Side-chain swaps in an antibody Fv designed against ferredoxin

The target was ferredoxin from Enterococcaceae: MKCEIIPDRCIACGLCQTIAPEIFDYTDDGLVLFVGEPEATHEFIPESQQDAVIQSAKRCPSHAILYQNS

The starting Fv, numbered sequentially along each chain, was: VH: EVQLVESGGALVQPGRSLRLSCAASGFTFSDYMMHWVRQAPGKGLEWVSGISLNGKAIGYADSVKGRFTISRDNAKNSLYLQVNSLRAEDTALYYCVKDSVLEDDDGDIDLAFDYWGQGTLVTVSS VL: DIVMTQFPLSLPVTPGEPASISCRSSQSLLDLDGNSLLDWYLQKPGQSPQLLIYLASNRLSGVPDRFSGSGSGTDFTLKISRVEAEDVGVYYCMQNHGFATFGQGTRLEIK

A model of the two together, with the target as the first chain:
């Protein structure tokens, strides 16, 4: 699974980190980032985290999280 | 055994400030978003503010933006609300609220407010 | 903000009869899979609110099956098939699509 984030769409709602805390964090301004790679906009998701990323993307009200199944 | 205990509510004059606190126990505080919800006497519920697990994502209702500041201290299992420039319309019972991830049979999720404290009363009167 | 509107605001009911409460949102509450991010709460007299229904139609564990939620997108209904004395209180719908907002509440009373 490949995940893309679009931080400019993020409304700082806190939901994606709540659902997938090992994958998502926020900048100091409340915009979504990838844990450990704050400059990245794309990441490959390990199998153990794929369901959490899918749920984060579904719940994001501004569609700041996108994913592609391989 | 989840417990949320609010404190710091008082009777104050308009323009004054208060610091509301919420002591949490019975769950891993740093794993959950926390919220403040208020209820004016005889009125409905109004969401005031919410804060993410590590405090980096914060939301405010328009009615309090610029006057209220939410914060948390995960080492102390505590949630705070600094309420500045208080107005008569801020008179309310202030609830500390925890969300939870709820799942249906299809694996779809919601975040809902499943644990509420007893509230702390803020009264703003001349 | 998403505005939530409830109808009616006051609902006197004879015990044993059905009750129906409507909730309308100013915007769609659908997620990408077509689930509606709408919850129902009951505040009994002198108590804090309690969750009844999540994702428009799912009863929380311990909620009696006489409570049912329905609707999708912008229009939602909470039904009580046979009202009991313990059901008295104020019912709130809440959207959780964006920052949470509540309806005005529906006060259910026994007449």
């Amino acid at each position: 699974m490949k995940c893309e984030i679009i931080p400019d769409r993020c409304i700082a709602c806190g939901l994606c980190q709540t659902i997938a805390p090992e994958i998502f964090d926020y900048t100091d301004d409340g915009l979504v980032l990838f844990v450990g790679e704050p400059e990245a906009t794309h990441e490959f998701i390990p199998e153990s985290q794929q369901d959490a990323v899918i749920q984060s993307a579904k719940r994001c009200p501004s569609h700041a999280i996108l994913y592609q199944n391989s | 055994e989840v417990q949320l205990v609010e404190s710091g509510g008082a009777l104050v004059q308009p323009g004054r400030s208060l610091r509301l606190s919420c002591a949490a126990s019975g769950f891993t505080f740093s794993d959950y978003m926390m919220h403040w919800v208020r209820q004016a006497p005889g009125k409905g519920l109004e969401w005031v503010s919410g804060i993410s697990l590590n405090g980096k994502a914060i939301g405010y209702a328009d009615s309090v933006k610029g006057r209220f500041t939410i914060s948390r201290d995960n080492a102390k299992n505590s949630l705070y609300l600094q309420v500045n420039s208080l107005r008569a319309e801020d008179t309310a019972l202030y609830y500390c609220v925890k969300d939870s991830v709820l799942e249906d049979d299809d694996g779809d999720i919601d975040l809902a407010f499943d644990y509420w404290g007893q509230g702390t009363l803020v009264t703003v009167s001349s | 903000d998403i505005v939530m509107t409830q109808f009616p605001l006051s609902l006197p009911v004879t015990p044993g009869e059905p009750a129906s409460i409507s909730c309308r949102s100013s915007q769609s509450l659908l997620d990408l899979d077509g689930n509606s991010l709408l919850d129902w709460y009951l505040q009994k007299p002198g108590q804090s609110p309690q969750l009844l229904i999540y994702l428009a139609s799912n009863r929380l564990s311990g909620v009696p099956d006489r409570f049912s939620g329905s609707g999708s997108g912008t229009d939602f209904t909470l039904k009580i098939s046979r009202v009991e004395a313990e059901d008295v209180g104020v019912y709130y719908c809440m959207q959780n699509h964006g920052f949470a907002t509540f309806g005005q509440g529906t006060r259910l009373e026994i007449k």

Nothing was tested at the bench, so every structure and every effect on binding here is a model's prediction.

The first variant swapped L to I at VH position 53, in CDR-H2, and L to I at VL position 37, in CDR-L1. The pair was predicted to be helpful and became the best design so far. VH I53 still lay against the target's Q17 and T18, VL I37 still met its R59, and VL F99 gained contact with its I11. Isoleucine branches closer to the backbone than leucine, which may have adjusted the fit, but neither swap could be credited alone.

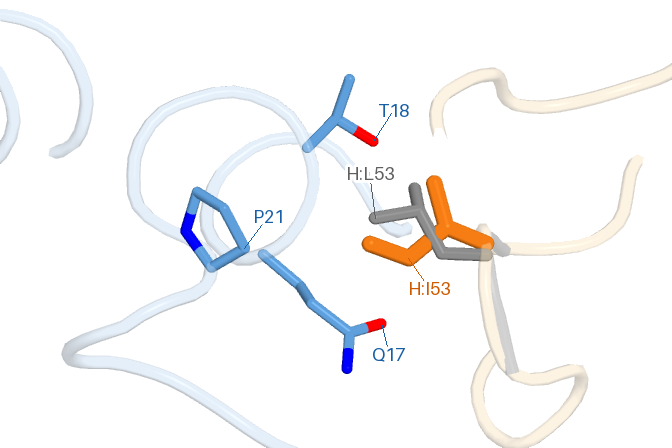
VH L to I at position 53 near the target's Q17, T18 and P21, with the old side chain gray, the new one orange and target residues blue. The close-ups each come from a single predicted structure, whose polar contacts are dashed; the discussion ignores those that don't recur across predictions.

Swapping F to Y at VL position 99, in CDR-L3, was expected to hurt. The phenylalanine had covered the target's I11, A12 and C13, whereas the tyrosine variant could not be placed reliably. The added hydroxyl may have lacked room or a hydrogen-bond partner on this largely nonpolar loop.

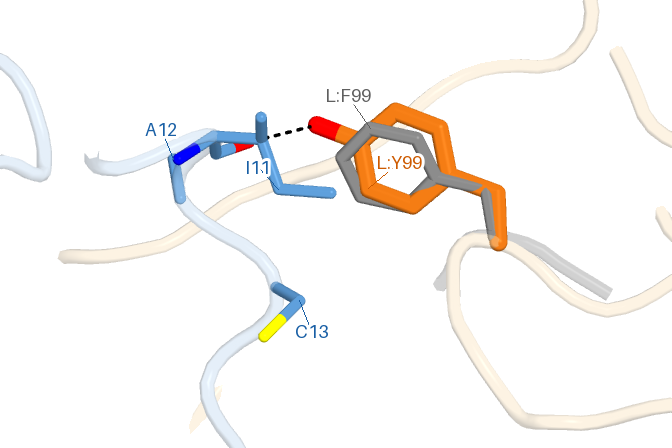
VL F to Y at position 99, with the target's I11, A12 and C13.

Next came I to K at VH position 53 with A to S at VL position 100, in CDR-L3, for a large predicted loss. VH I53 had rested on the target's Q17 and T18, while VL A100 had made no consistent contact. The new complex was too uncertain to interpret. A flexible, charged lysine may have replaced that packing poorly, though the serine could have contributed.

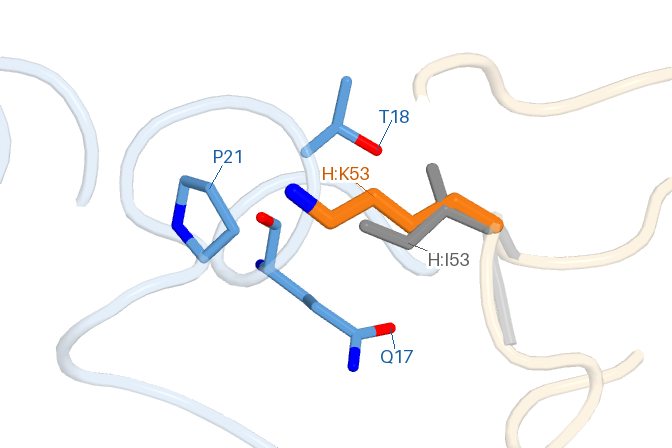
VH I to K at position 53, laid onto the earlier design's pose, with the target's Q17, T18 and P21.

Combining L to E at VH position 111, in CDR-H3, with D to L at VL position 33, in CDR-L1, was predicted to be very damaging. VH L111 had touched the target's L15, T18 and I19, and VL D33 had formed a salt bridge with its K58. No dependable binding mode emerged. Burying a charge against that nonpolar helical patch would be costly, which was one plausible cause.

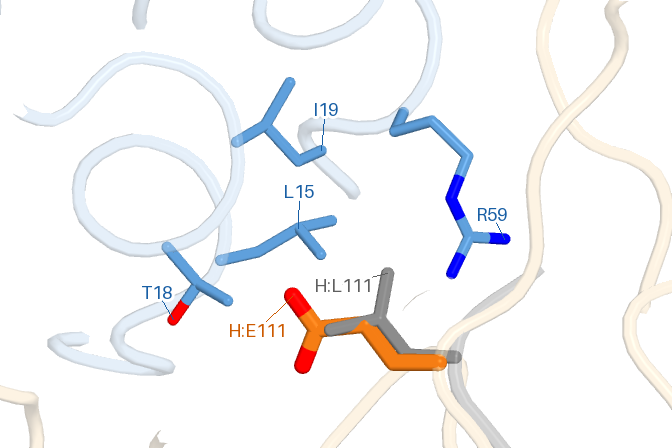
VH L to E at position 111, with the target's L15, T18, I19 and R59.

The same D to L swap at VL position 33, now with G to S at VH position 107 in CDR-H3, was also expected to hurt badly. The backbone of VH G107 had hydrogen-bonded to the target's Q55, but the variant's placement was uncertain. Serine might have restricted a bend that glycine allowed, or leucine might have fitted poorly beside the target's K58.

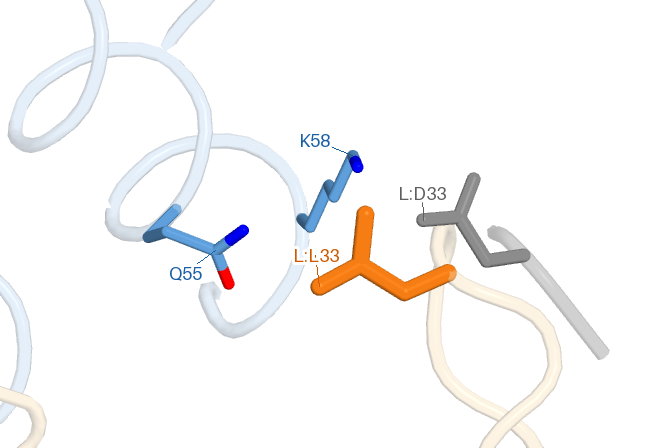
VL D to L at position 33, laid onto the earlier design's pose, with the target's Q55 and K58.

On its own, D to S at VH position 110, in CDR-H3, gave a predicted loss. The aspartate had formed a salt bridge with the target's R59, and with serine the model settled on no clear arrangement. The shorter, neutral side chain presumably offered less to the arginine or to the loop's own shape.

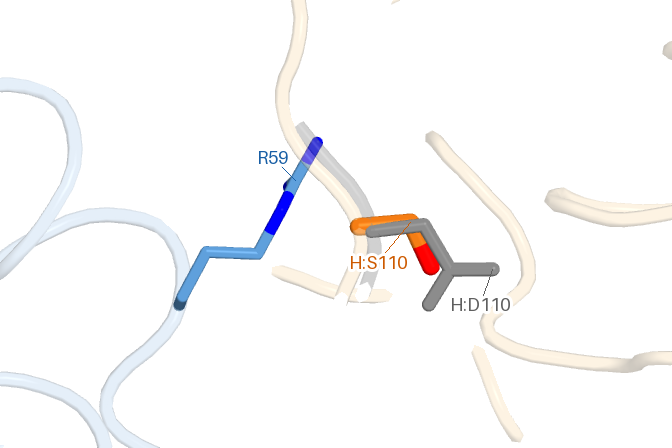
VH D to S at position 110, with the target's R59.

A variant with V to L at VH position 101, also in CDR-H3, was predicted to bind more tightly and became the best design so far. Valine had only grazed the target's T18, while leucine reached its I19. The extra carbon probably let a nonpolar side chain span the gap to the helix.

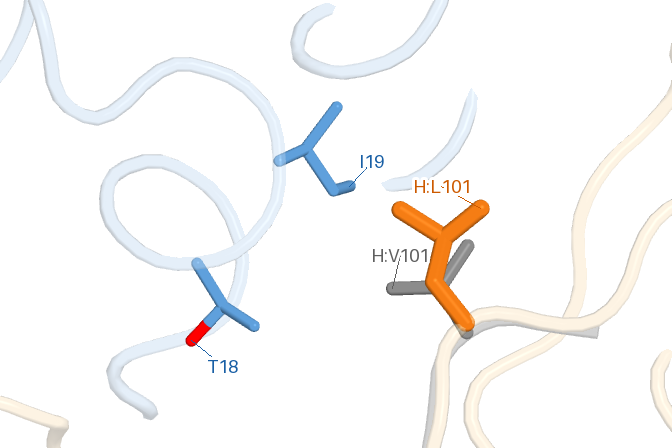
VH V to L at position 101, with the target's T18 and I19.

Swapping I to P at VH position 58, in CDR-H2, was predicted to be very harmful. The isoleucine had merely brushed the target's A12, so lost contact hardly explained why the complex became uncertain. Proline lacks a backbone NH and constrains the chain, and it may have distorted the segment carrying VH K56 and A57.

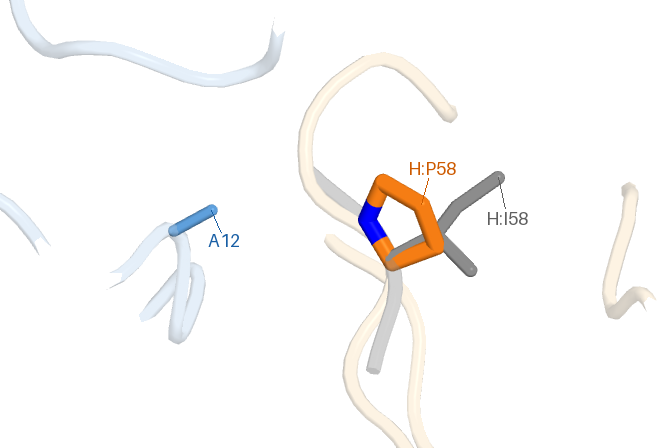
VH I to P at position 58, with the target's A12.

The next variant paired L to T at VH position 111 with D to G at VL position 33. It brought a large predicted gain and was carried forward as the best design so far. VH T111 kept the target's L15 but gave up T18 and I19, and VL G33 lost the salt bridge, scarcely reaching the target's K58. Elsewhere, VH L101 gained contact with the target's T18, VH D108 hydrogen-bonded to its Q55, and the backbone of VH I109 bonded to its R59. The smaller residues may have let CDR-H3 settle more favorably, although their separate contributions were unknown.

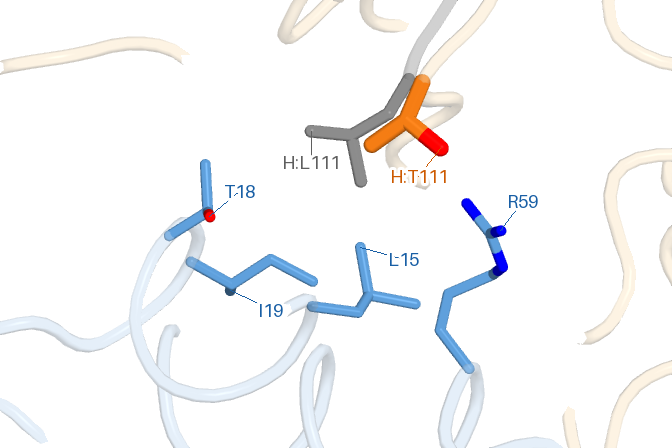
VH L to T at position 111, with the target's L15, T18, I19 and R59.

With N to S at VH position 54, in CDR-H2, the Fv was predicted to bind much more weakly. Asparagine had hydrogen-bonded to the target's D25, while serine bonded to its Q17 instead. Serine was probably too short to reach the aspartate, and the new partner apparently did not compensate.

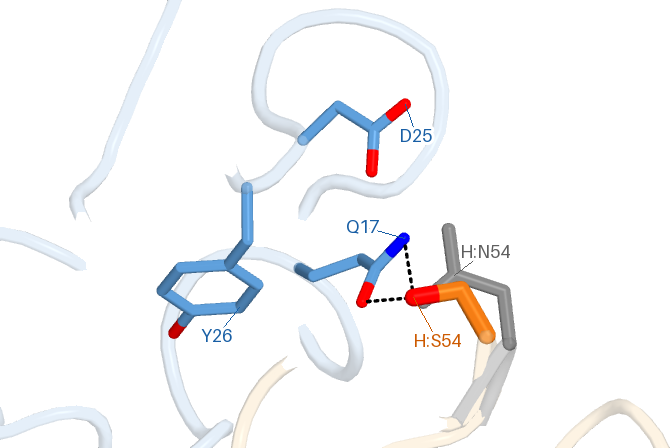
VH N to S at position 54, with the target's Q17, D25 and Y26.

Swapping N to K at VH position 54 and D to Y at VH position 108, in CDR-H3, produced a large predicted loss. Despite its positive charge, VH K54 left the target's D25 and leaned on its Q17. VH D108 had held the target's Q55 by a hydrogen bond and its K58 by a salt bridge, whereas tyrosine only skimmed both. VH I109 also lost its backbone bond to that Q55. Polar links thus disappeared at two sites, and either could have mattered.

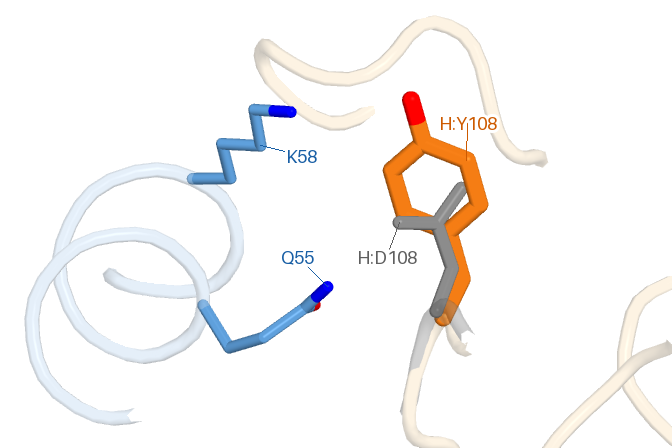
VH D to Y at position 108, with the target's Q55 and K58.

Together, K to Q at VH position 56, in CDR-H2, and G to L at VL position 33 were expected to hurt greatly. The lysine had formed a salt bridge with the target's D25 and lain along its Y26, and neutral glutamine could not supply that charge. The variant had no trustworthy placement, like both earlier ones with VL L33, so the leucine was also suspect.

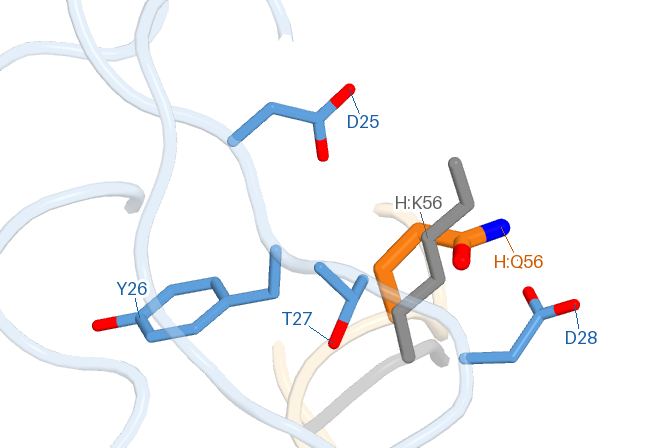
VH K to Q at position 56, with the target's D25, Y26, T27 and D28.

Adding S to D at VH position 52, in CDR-H2, and D to S at VH position 110 was predicted to be strongly damaging. VH S52 had lightly touched the target's G14, Q17 and Y26, and VH D110 by now only grazed its R59. The resulting complex was unresolved. Aspartate may have been awkward in the close quarters at VH 52, but the other swap had already been predicted to hurt alone.

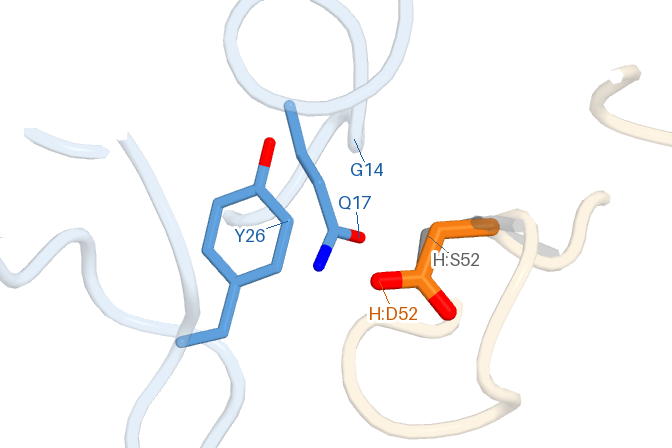
VH S to D at position 52, laid onto the earlier design's pose, with the target's G14, Q17 and Y26.

Reverting L to V at VH position 101 while swapping I to L at VH position 109, in CDR-H3, was predicted to be very harmful. Valine loosened the contact with the target's T18. VH L109 kept the packing against the target's I19 and Q55 and the backbone bond to Q55, but lost the one to R59. VH I53 also left the target's T18, and VL D31 left its R59. The valine result fitted the earlier preference for leucine, without isolating either swap.

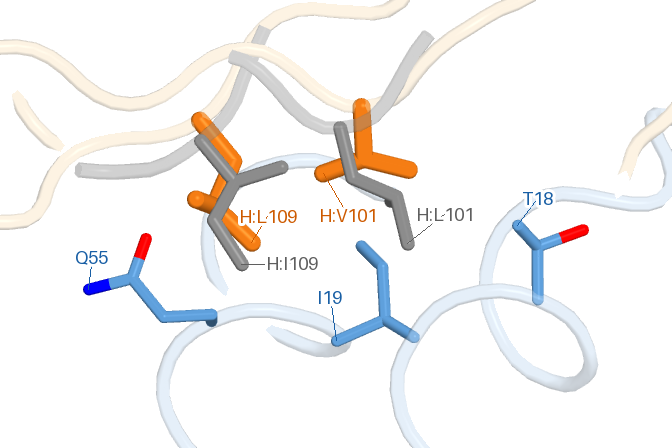
VH I to L at position 109 and L to V at position 101, with the target's T18, I19 and Q55.

Swapping A to T at VH position 57, in CDR-H2, gave a large predicted loss. Threonine retained alanine's contacts with the target's A12 and Y26 and added G30. VH N54, K56 and L101 gained contacts too, while VL F99 lost the target's A12. These changes did not readily explain the outcome, though a branched side chain may have crowded a snug site.

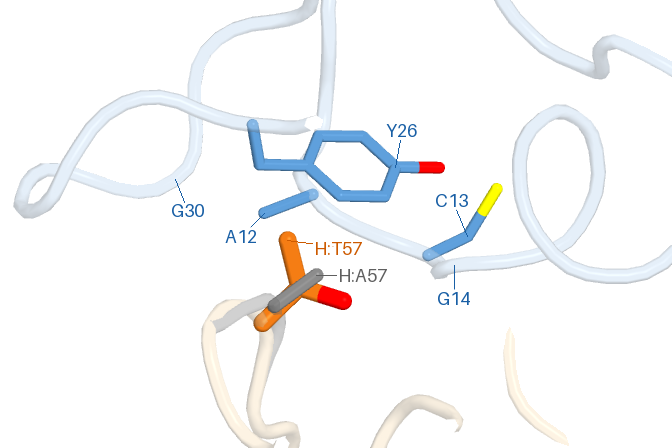
VH A to T at position 57, with the target's A12, C13, G14, Y26 and G30.

A variant with M to L at VH position 33, in CDR-H1, was predicted to bind far more weakly. Methionine had spanned the target's G14 and T18, but leucine reached only G14, and VH I53 lost T18 as well. VH K56 gained a bond to the backbone of the target's Y26, and VH L101 reached its I19. Even so, methionine's longer, flexible chain seemed to suit the helix better.

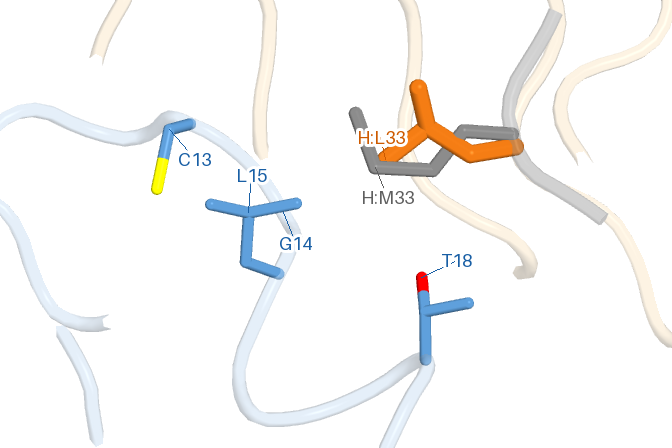
VH M to L at position 33, with the target's C13, G14, L15 and T18.

Swapping I to Q at VH position 53 and F to I at VL position 99 was expected to hurt severely. Glutamine traded packing against the target's Q17 and T18 for a hydrogen bond to T18, and VL I99 kept no stable hold on the target's I11, A12 or C13. VH M33 lost the target's T18, while VH K56 exchanged its salt bridge to the target's D25 for a bond to the Y26 backbone. Lost nonpolar coverage at either site was a plausible cause.

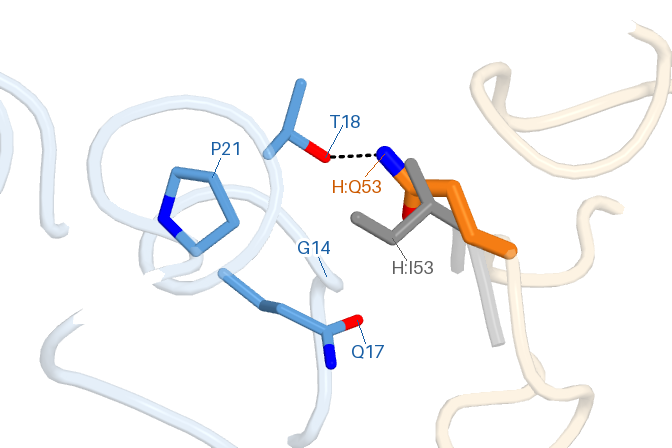
VH I to Q at position 53, with the target's G14, Q17, T18 and P21.

The best design overall carried I53, L101 and T111 in VH and G33 and I37 in VL. It had a confidently modelled interface and was predicted to bind much more tightly than the starting Fv.

Its sequence was: VH: EVQLVESGGALVQPGRSLRLSCAASGFTFSDYMMHWVRQAPGKGLEWVSGISINGKAIGYADSVKGRFTISRDNAKNSLYLQVNSLRAEDTALYYCVKDSLLEDDDGDIDTAFDYWGQGTLVTVSS VL: DIVMTQFPLSLPVTPGEPASISCRSSQSLLDLGGNSILDWYLQKPGQSPQLLIYLASNRLSGVPDRFSGSGSGTDFTLKISRVEAEDVGVYYCMQNHGFATFGQGTRLEIK

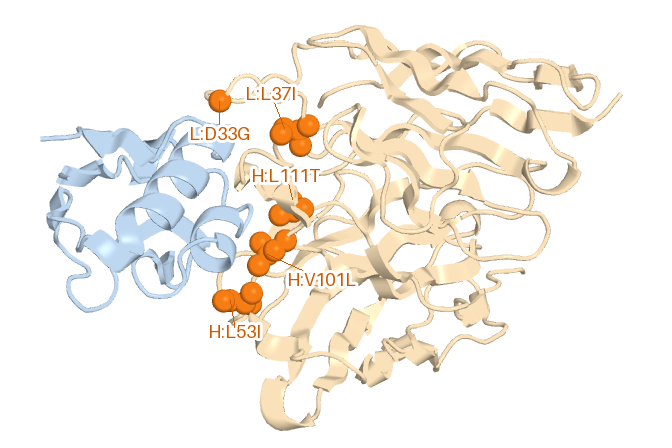
The whole final complex, with the target pale blue, the binder pale orange and side chains that differ from the start as orange spheres.

The predictions favored well-fitted nonpolar side chains over the target's I11 to I19 stretch: methionine at VH 33, isoleucine at VH 53, leucine at VH 101 and phenylalanine at VL 99. Around the target's D25 and Y26, they favored asparagine at VH 54, lysine at VH 56 and a small alanine at VH 57. The target's Q55, K58 and R59 were met by aspartate at VH 108 and isoleucine at VH 109, with VL D31, L32 and I37 alongside. Small residues at VH 111 and VL 33 were favored as a pair, even at the cost of a salt bridge.

The predictions argued against proline at VH 58, serine at VH 54 or 110, threonine at VH 57, leucine at VH 33 and tyrosine at VL 99. Leucine at VL 33, new charges at VH 52, 53 or 111, and tyrosine at VH 108 also looked worth avoiding, although these appeared only alongside other swaps.